Student: The target is a DUF2325 domain-containing protein from Lentilactobacillus: MTESHTNHSTNGRKNDGKTKLFKPTMDYDLSGKKVLMAGYGDHKAVAEQVVDAHNVDELCLYDEKTRGKGIQTNLNKAIKHADVVLVMLNSISHNTANQAISIAREQKKLVAATNVNSPLAIEQAISRALNHQPIYVPSHHVVE

The starting antibody Fv, numbered sequentially along each chain, is: VH: EVQLQESGPSLVKPSQTLSLTCSVTGDSVTSRILSWIRKFPGNKLEYMGYISYSGDTYYHPSLKSRISITRDTSKNQYYLQLNSVTTEDTATYYCASGYGRVWGAGTTVTVSS VL: DIVLTQSPATLSVTPGDSVSLSCRASQSIDSALHWYQQKSHESPRLLIKYASRRMSGIPSRFSGSGSGTDFTLSINSVETEDFGMYFCQQVDELPVTFGGGTKLEIK

Co-folded model of the target and the binder:
Amino acid sequence: MTESHTNHSTNGRKNDGKTKLFKPTMDYDLSGKKVLMAGYGDHKAVAEQVVDAHNVDELCLYDEKTRGKGIQTNLNKAIKHADVVLVMLNSISHNTANQAISIAREQKKLVAATNVNSPLAIEQAISRALNHQPIYVPSHHVVE
Amino acid sequence: EVQLQESGPSLVKPSQTLSLTCSVTGDSVTSRILSWIRKFPGNKLEYMGYISYSGDTYYHPSLKSRISITRDTSKNQYYLQLNSVTTEDTATYYCASGYGRVWGAGTTVTVSS
Amino acid sequence: DIVLTQSPATLSVTPGDSVSLSCRASQSIDSALHWYQQKSHESPRLLIKYASRRMSGIPSRFSGSGSGTDFTLSINSVETEDFGMYFCQQVDELPVTFGGGTKLEIK
Repeated sequence: MTESHTNHSTNGRKNDGKTKLFKPTMDYDLSGKKVLMAGYGDHKAVAEQVVDAHNVDELCLYDEKTRGKGIQTNLNKAIKHADVVLVMLNSISHNTANQAISIAREQKKLVAATNVNSPLAIEQAISRALNHQPIYVPSHHVVE
Repeated sequence: EVQLQESGPSLVKPSQTLSLTCSVTGDSVTSRILSWIRKFPGNKLEYMGYISYSGDTYYHPSLKSRISITRDTSKNQYYLQLNSVTTEDTATYYCASGYGRVWGAGTTVTVSS
Repeated sequence: DIVLTQSPATLSVTPGDSVSLSCRASQSIDSALHWYQQKSHESPRLLIKYASRRMSGIPSRFSGSGSGTDFTLSINSVETEDFGMYFCQQVDELPVTFGGGTKLEIK
């Protein structure tokens, strides 16, 4: 379930551009919501599929390539624009993740976080944020 | 609410390049997956490809050698370019959000000498 | 590519009748099937996504069911505005594909 829509498929050649699409497992709707994806590395296509399946109004990307100075200011501006902040814990530094969570909470934004880059984990993280549940549950420990 | 409107020529000669524009209002071209879909005479629909939120593209394998989808964020438009057209490319062309959540009005393109 | 076969090709009915339109996939697509309506001189309109999720603004007389390979769009008490083409679409894998359509016409 990695980057570039490449999935294993038994129909024809696997490198022919056939890609399994994410199928929502939950019935929530992101209409009217702006999502900021903090940290995306090679997993932006996965997150795009999940939020598109749930009707996101706008997906914004935070690129950690901006070094050191100004990180808090840049995050603050980006988070202010968003309704939900999705933190991809294995795709940004620990320091930046903690700042994003802290800023989002201070601004009273919904926060989603995951350390697993699968579509299901991303969907479940956003669900936790929408239902005001704890922001982090390891994917193999899904209680619901 | 997002609205989509196609524009471009209604007649293109064989071997030429078909170029269409989709004008997007009510939202940004960077906010959704944006697709091109065409309907042939006889009501057959074919998904042609998309440009994603980040600008990555996907093209149907049968069109990959001659299709290009691009965008211009300053004009809030995205584009279809289909090279080396034949009469078999005669169709109504639609821009669409996602894989068909919202459709443009469609534009009919005839490929004929 | 996943082939979708719609049946019947044409369905002639009187307003007030209840009808079912079939879409069959060449392989399991779980619930990744959408239904569209296209009236004469209009663009397609998404009615149902993911087999059974009716879009906002779509009348409750439209419903969808099925999973795996066999899917049904049901219209309870067809109204005159419902005549036109109906297409199914699979969104299980790229390239997404469409069925050949069912024409719903007045008897």

All structures and binding outcomes here come from computation rather than experiment.

What happens with heavy-chain p.Tyr99Ile in CDR-H3 and light-chain p.Asp92Trp in CDR-L3?

Tutor: The pair is predicted to be tolerated, with no clear gain. Tyr99 rests against target Leu21, which the smaller isoleucine only grazes. Trp92 gives up aspartate's salt bridges to target Lys20 and Lys23, but lies against Lys20 and keeps the backbone hydrogen bond to Leu21. That new packing may offset the lost charge pairing.

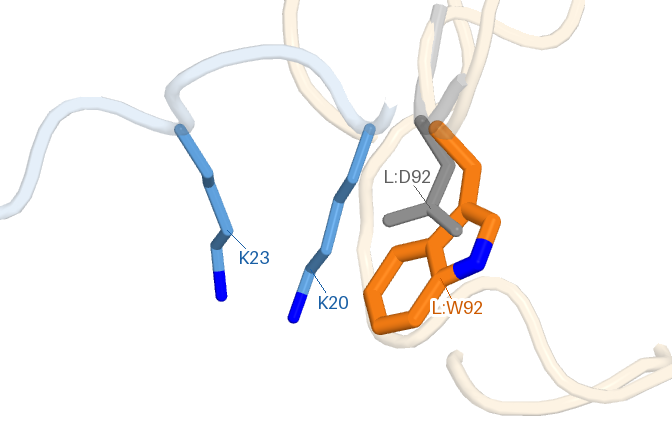
Light-chain p.Asp92Trp near target Lys20 and Lys23, with the old side chain gray, the new one orange and target residues blue. The close-ups each come from a single predicted structure, whose polar contacts are dashed; the discussion ignores those that don't recur across predictions.

Student: What about heavy-chain p.Thr30Val in CDR-H1 with light-chain p.Glu93Arg in CDR-L3?

Tutor: The calculation rates this level with the starting design. Val30 meets target Glu58, whereas threonine only brushed Leu59. Arg93 still touches target Lys20, but a salt bridge becomes an encounter between positive charges. The binder settles differently, and that bridge seems dispensable.

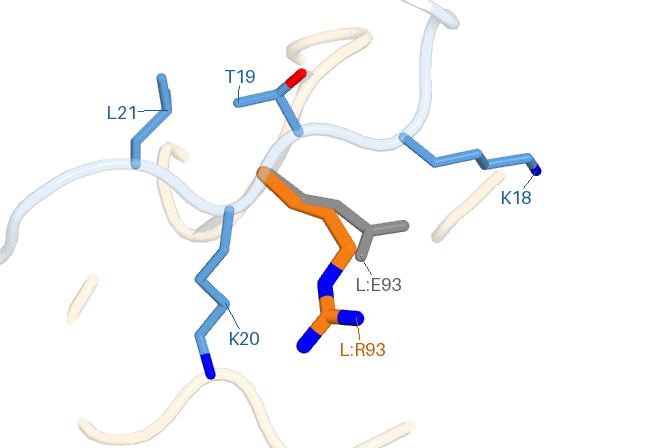
Light-chain p.Glu93Arg near target Lys18 to Leu21, with the old binder overlaid on the new pose.

Student: And heavy-chain p.Tyr99Asp with light-chain p.Tyr50Arg in CDR-L2?

Tutor: These are predicted to impair binding severely. The tyrosines lay against target Leu21 and Pro24, respectively, and the variant has no reliable placement from which to read new contacts. Charged groups probably suit those nonpolar partners poorly, though either replacement could be responsible.

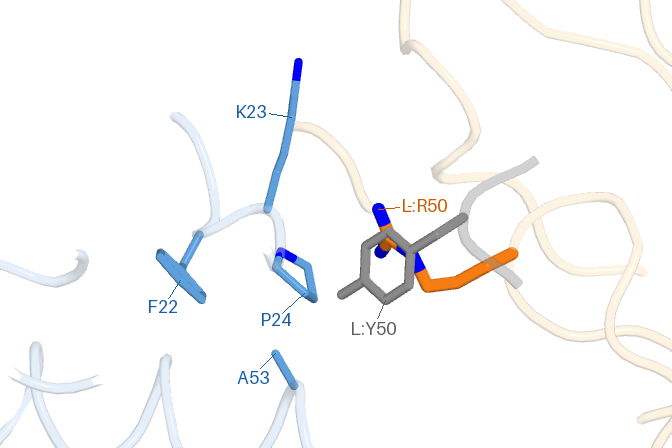
Light-chain p.Tyr50Arg with target Phe22, Lys23, Pro24 and Ala53.

Student: Suppose we combine heavy-chain p.Asp27Lys in CDR-H1 and light-chain p.Val91Tyr in CDR-L3?

Tutor: They are predicted to be harmless but no better. Lys27 turns a marginal contact with target Asp57 into a salt bridge, and Tyr91 reaches target Leu21 more fully than valine. However, the binder moves, and light-chain Arg53 loses its hydrogen bond to the target Met26 backbone. Gains and losses may cancel.

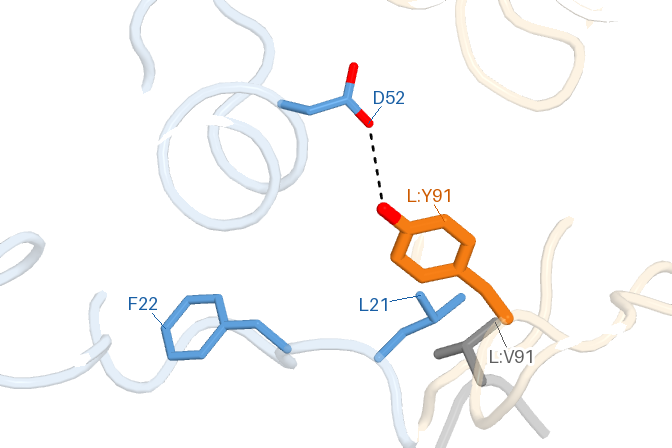
Light-chain p.Val91Tyr with target Leu21, Phe22 and Asp52.

Student: How do heavy-chain p.Ser31Arg in CDR-H1 and light-chain p.Val91Phe fare?

Tutor: They come out behind in the prediction. Arg31 adds a salt bridge to target Glu58, which serine already touched, while Phe91 skims target Leu21 as valine did. Light-chain Lys49 and Arg53 lose hydrogen bonds to target Asn55 and Met26, which may outweigh the new bridge.

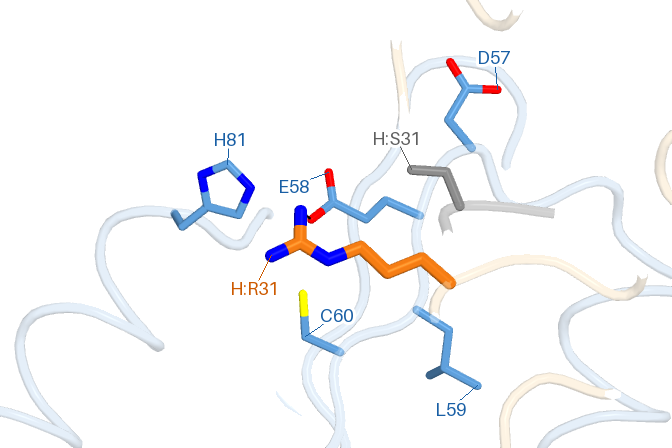
Heavy-chain p.Ser31Arg with target Asp57 to Cys60 and His81.

Student: What of heavy-chain p.Ile33Arg in CDR-H1 plus light-chain p.Ser31Trp in CDR-L1?

Tutor: This variant is favored by the calculation and becomes the working design. Arg33 keeps isoleucine's contact with Asp52, on a target helix, and adds a salt bridge to it. Light-chain Ser31 had no stable partner, but tryptophan lies along target Lys23 and hydrogen-bonds to the Pro24 backbone. Both look like chemical matches, and their contributions cannot be separated.

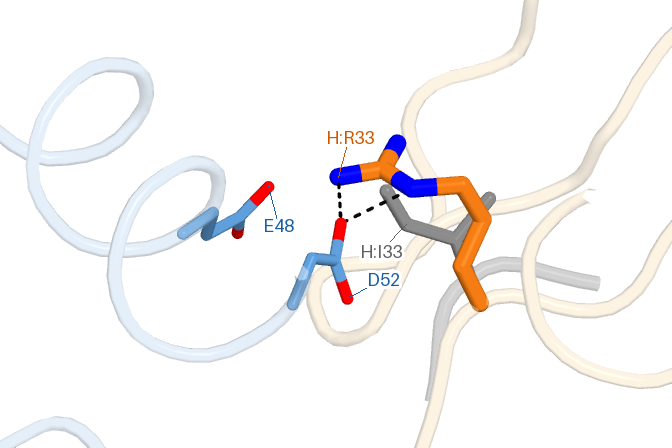
Heavy-chain p.Ile33Arg with target Glu48 and Asp52.

Student: From there, what about heavy-chain p.Ser31Gly with p.Tyr53Glu in CDR-H2?

Tutor: They are predicted to improve binding, so both enter the working design. Gly31 trades serine's contact with target Glu58 for a backbone hydrogen bond to Leu59, in a target strand. Having no side chain may ease that approach. Glu53 is harder to explain: it still touches target Glu48 and Leu59, but loses tyrosine's hydrogen bond to Asp52 and sits near the negative charges of Glu48 and Asp52. Heavy-chain Arg33 and Lys64 gain salt bridges to target Glu48 and Asp16, perhaps compensating.

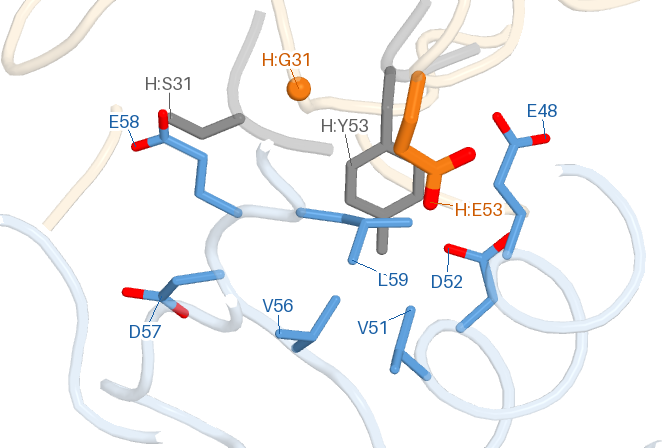
Heavy-chain p.Tyr53Glu and p.Ser31Gly with target residues including Glu48, Asp52, Glu58 and Leu59.

Student: What do heavy-chain p.Gly31Lys and p.Ser54Arg, in CDR-H2, do?

Tutor: The calculation disfavors them. Lys31 forms a salt bridge with target Glu58, and Arg54 replaces serine's hydrogen bonds to target Glu48 with another. But the binder is displaced, losing the backbone bond to target Leu59 and the bridges just gained by heavy-chain Arg33 and Lys64. The longer side chains may disturb the fit.

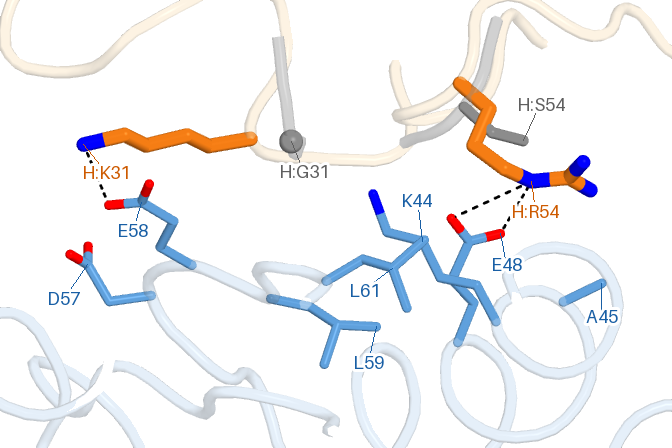
Heavy-chain p.Ser54Arg and p.Gly31Lys with target residues including Lys44, Glu48, Glu58 and Leu59.

Student: And heavy-chain p.Thr30Ser with p.Gly31Asp?

Tutor: That combination is predicted to be very damaging. Ser30 loses threonine's faint contact with target Glu58. Asp31 lacks glycine's bond to target Leu59 and only brushes Glu48. The binder repositions, and heavy-chain Arg33 and Arg101 lose salt bridges to target Glu48 and Asp57. Repulsion between aspartate and this acidic surface is a plausible cause.

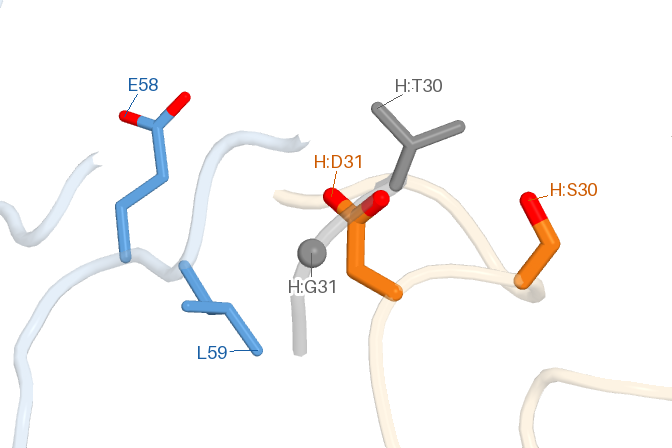
Heavy-chain p.Gly31Asp and p.Thr30Ser with target Glu58 and Leu59.

Student: How about heavy-chain p.Thr57Arg in CDR-H2 and light-chain p.Asp30Val in CDR-L1?

Tutor: The prediction is essentially unchanged, and the working design stays. Like threonine, Arg57 makes only glancing contact with the target's N-terminal stretch. Val30 still touches target Lys23 but cannot form aspartate's salt bridge. Light-chain Asp92 also pairs with that lysine, which may soften the loss.

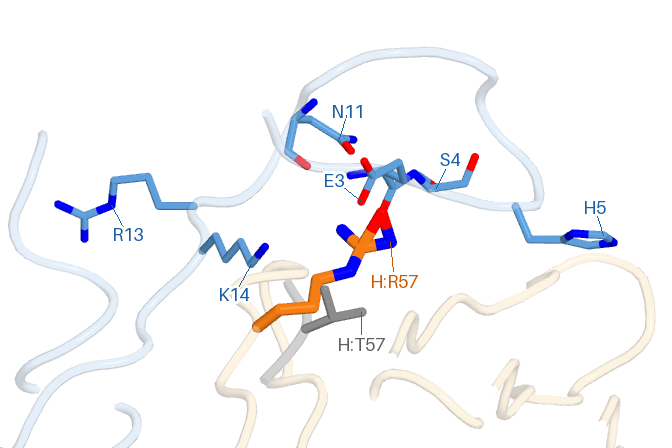
Heavy-chain p.Thr57Arg with N-terminal target residues including Asn11, Arg13 and Lys14.

Student: What if heavy-chain p.Gly31Lys comes with p.Glu53Tyr?

Tutor: The variant falls behind in the prediction. Lys31 bridges to target Glu58 and this time keeps the backbone bond to Leu59. Tyr53 removes the like-charge pairing and restores the hydrogen bond to target Asp52. These contacts look attractive and do not explain the result. Losses elsewhere may matter, including salt bridges from heavy-chain Lys64 to target Asp16 and light-chain Lys49 to target Asp29.

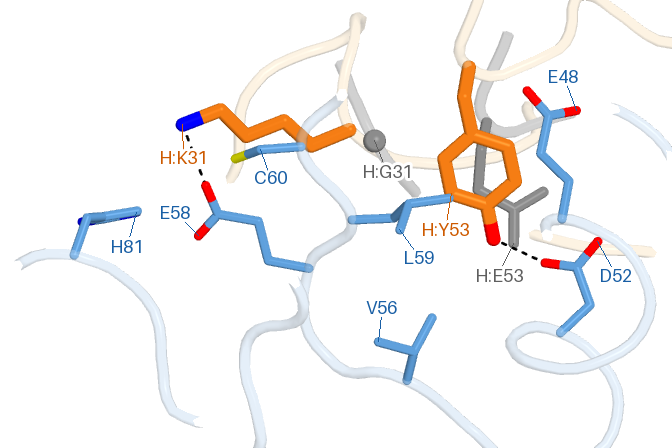
Heavy-chain p.Glu53Tyr and p.Gly31Lys with target residues including Glu48, Asp52, Glu58 and Leu59.

Student: What happens with heavy-chain p.Tyr99Asn and light-chain p.Asp92Pro?

Tutor: They are predicted to be strongly harmful. Asn99 leaves target Leu21 and hydrogen-bonds to Asn55, Val56 and Asp57 instead. Pro92 keeps the backbone bond to target Leu21 but loses the salt bridges to Lys20 and Lys23. The binder sits differently, and heavy-chain Gly31 lets go of target Leu59. Since the variant with Ile99 and Trp92 tolerated losing those bridges, polarity at heavy-chain 99 or proline's rigidity seems a likelier cause.

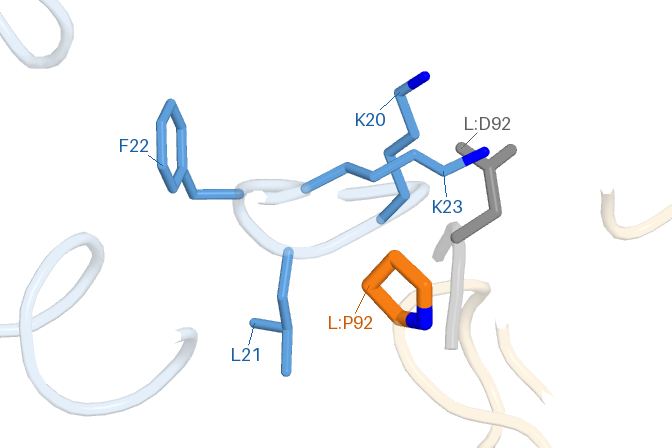
Light-chain p.Asp92Pro with target Lys20 to Lys23.

Student: And heavy-chain p.Thr30Ser together with p.Tyr50Ser in CDR-H2?

Tutor: This pair comes out ahead in the prediction and joins the working design. Where threonine grazed target Glu58, Ser30 hydrogen-bonds to it and touches Cys60. Ser50 drops tyrosine's hydrogen bond to target Asn15 and finds no lasting partner. Heavy-chain Val29 now reaches target His81, and heavy-chain Arg32 bridges to target Asp57, although Arg33 loses its Glu48 bridge. Ser30 made no stable contact alongside Asp31, so its role appears to depend on context.

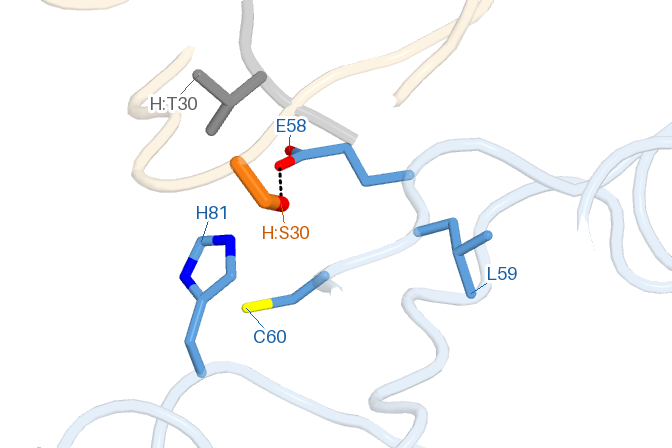
Heavy-chain p.Thr30Ser with target Glu58, Leu59, Cys60 and His81, the old binder overlaid on the new pose.

Student: What about heavy-chain p.Ser30Asn with light-chain p.Val91Ser?

Tutor: The calculation finds little difference, so neither is kept. Asn30 loses serine's hydrogen bond to target Glu58 and its Cys60 contact, while Ser91, like valine, hardly reaches target Leu21. Heavy-chain Arg32 swaps its salt bridge with target Asp57 for a hydrogen bond to that residue's backbone. Serine's contacts at heavy-chain 30 thus seem replaceable.

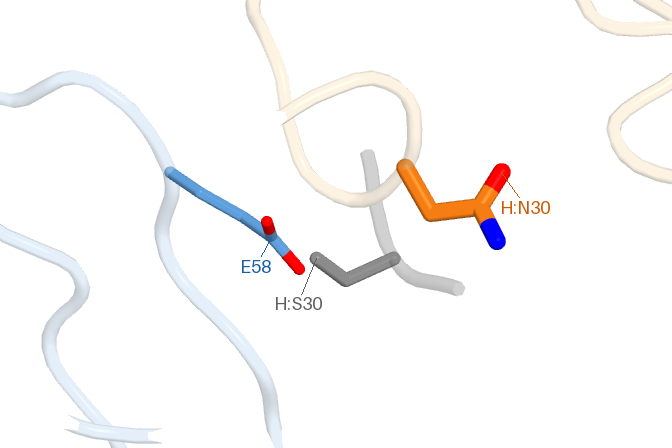
Heavy-chain p.Ser30Asn beside target Glu58, with the old binder overlaid on the new pose.

Student: Which design is best overall?

Tutor: The one carrying heavy-chain p.Thr30Ser, p.Ser31Gly, p.Ile33Arg, p.Tyr50Ser and p.Tyr53Glu, plus light-chain p.Ser31Trp. It is predicted to bind far better than the start, with a confidently modelled interface.

Its sequence is: VH: EVQLQESGPSLVKPSQTLSLTCSVTGDSVSGRRLSWIRKFPGNKLEYMGSISESGDTYYHPSLKSRISITRDTSKNQYYLQLNSVTTEDTATYYCASGYGRVWGAGTTVTVSS VL: DIVLTQSPATLSVTPGDSVSLSCRASQSIDWALHWYQQKSHESPRLLIKYASRRMSGIPSRFSGSGSGTDFTLSINSVETEDFGMYFCQQVDELPVTFGGGTKLEIK

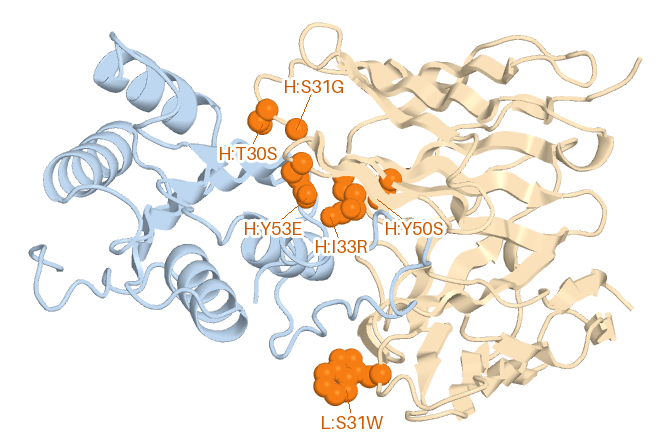
The final complex, with the target pale blue, the binder pale orange and side chains that differ from the start as orange spheres.

Student: So what does this target want from a binder?

Tutor: Against its acidic helix and neighboring strand, the predictions favor heavy-chain Arg33 at target Asp52, Gly31 bonding to the Leu59 backbone, and small polar residues at heavy-chain 30 and 54, near target Glu58 and Glu48. Heavy-chain Arg32 complements target Asp57 and Glu58. Heavy-chain Glu53 and Ser50 belong to favored pairs, but their own contacts do not explain why.

Along the target loop from Thr19 to Asp27, the predictions favor aromatic packing: heavy-chain Tyr99 at target Leu21, light-chain Trp31 at target Lys23 and light-chain Tyr50 at target Pro24. Light-chain 92 and 94 supply backbone hydrogen bonds, while the acids at light-chain 30, 92 and 93 each appear replaceable.

The predictions argue against charged residues at heavy-chain 31, even when they form a salt bridge, and against small polar or charged ones at heavy-chain 99. Arginine at heavy-chain 54 or light-chain 50 and proline at light-chain 92 are also suspect. Because every replacement comes with a partner, these preferences remain inferences from pairs.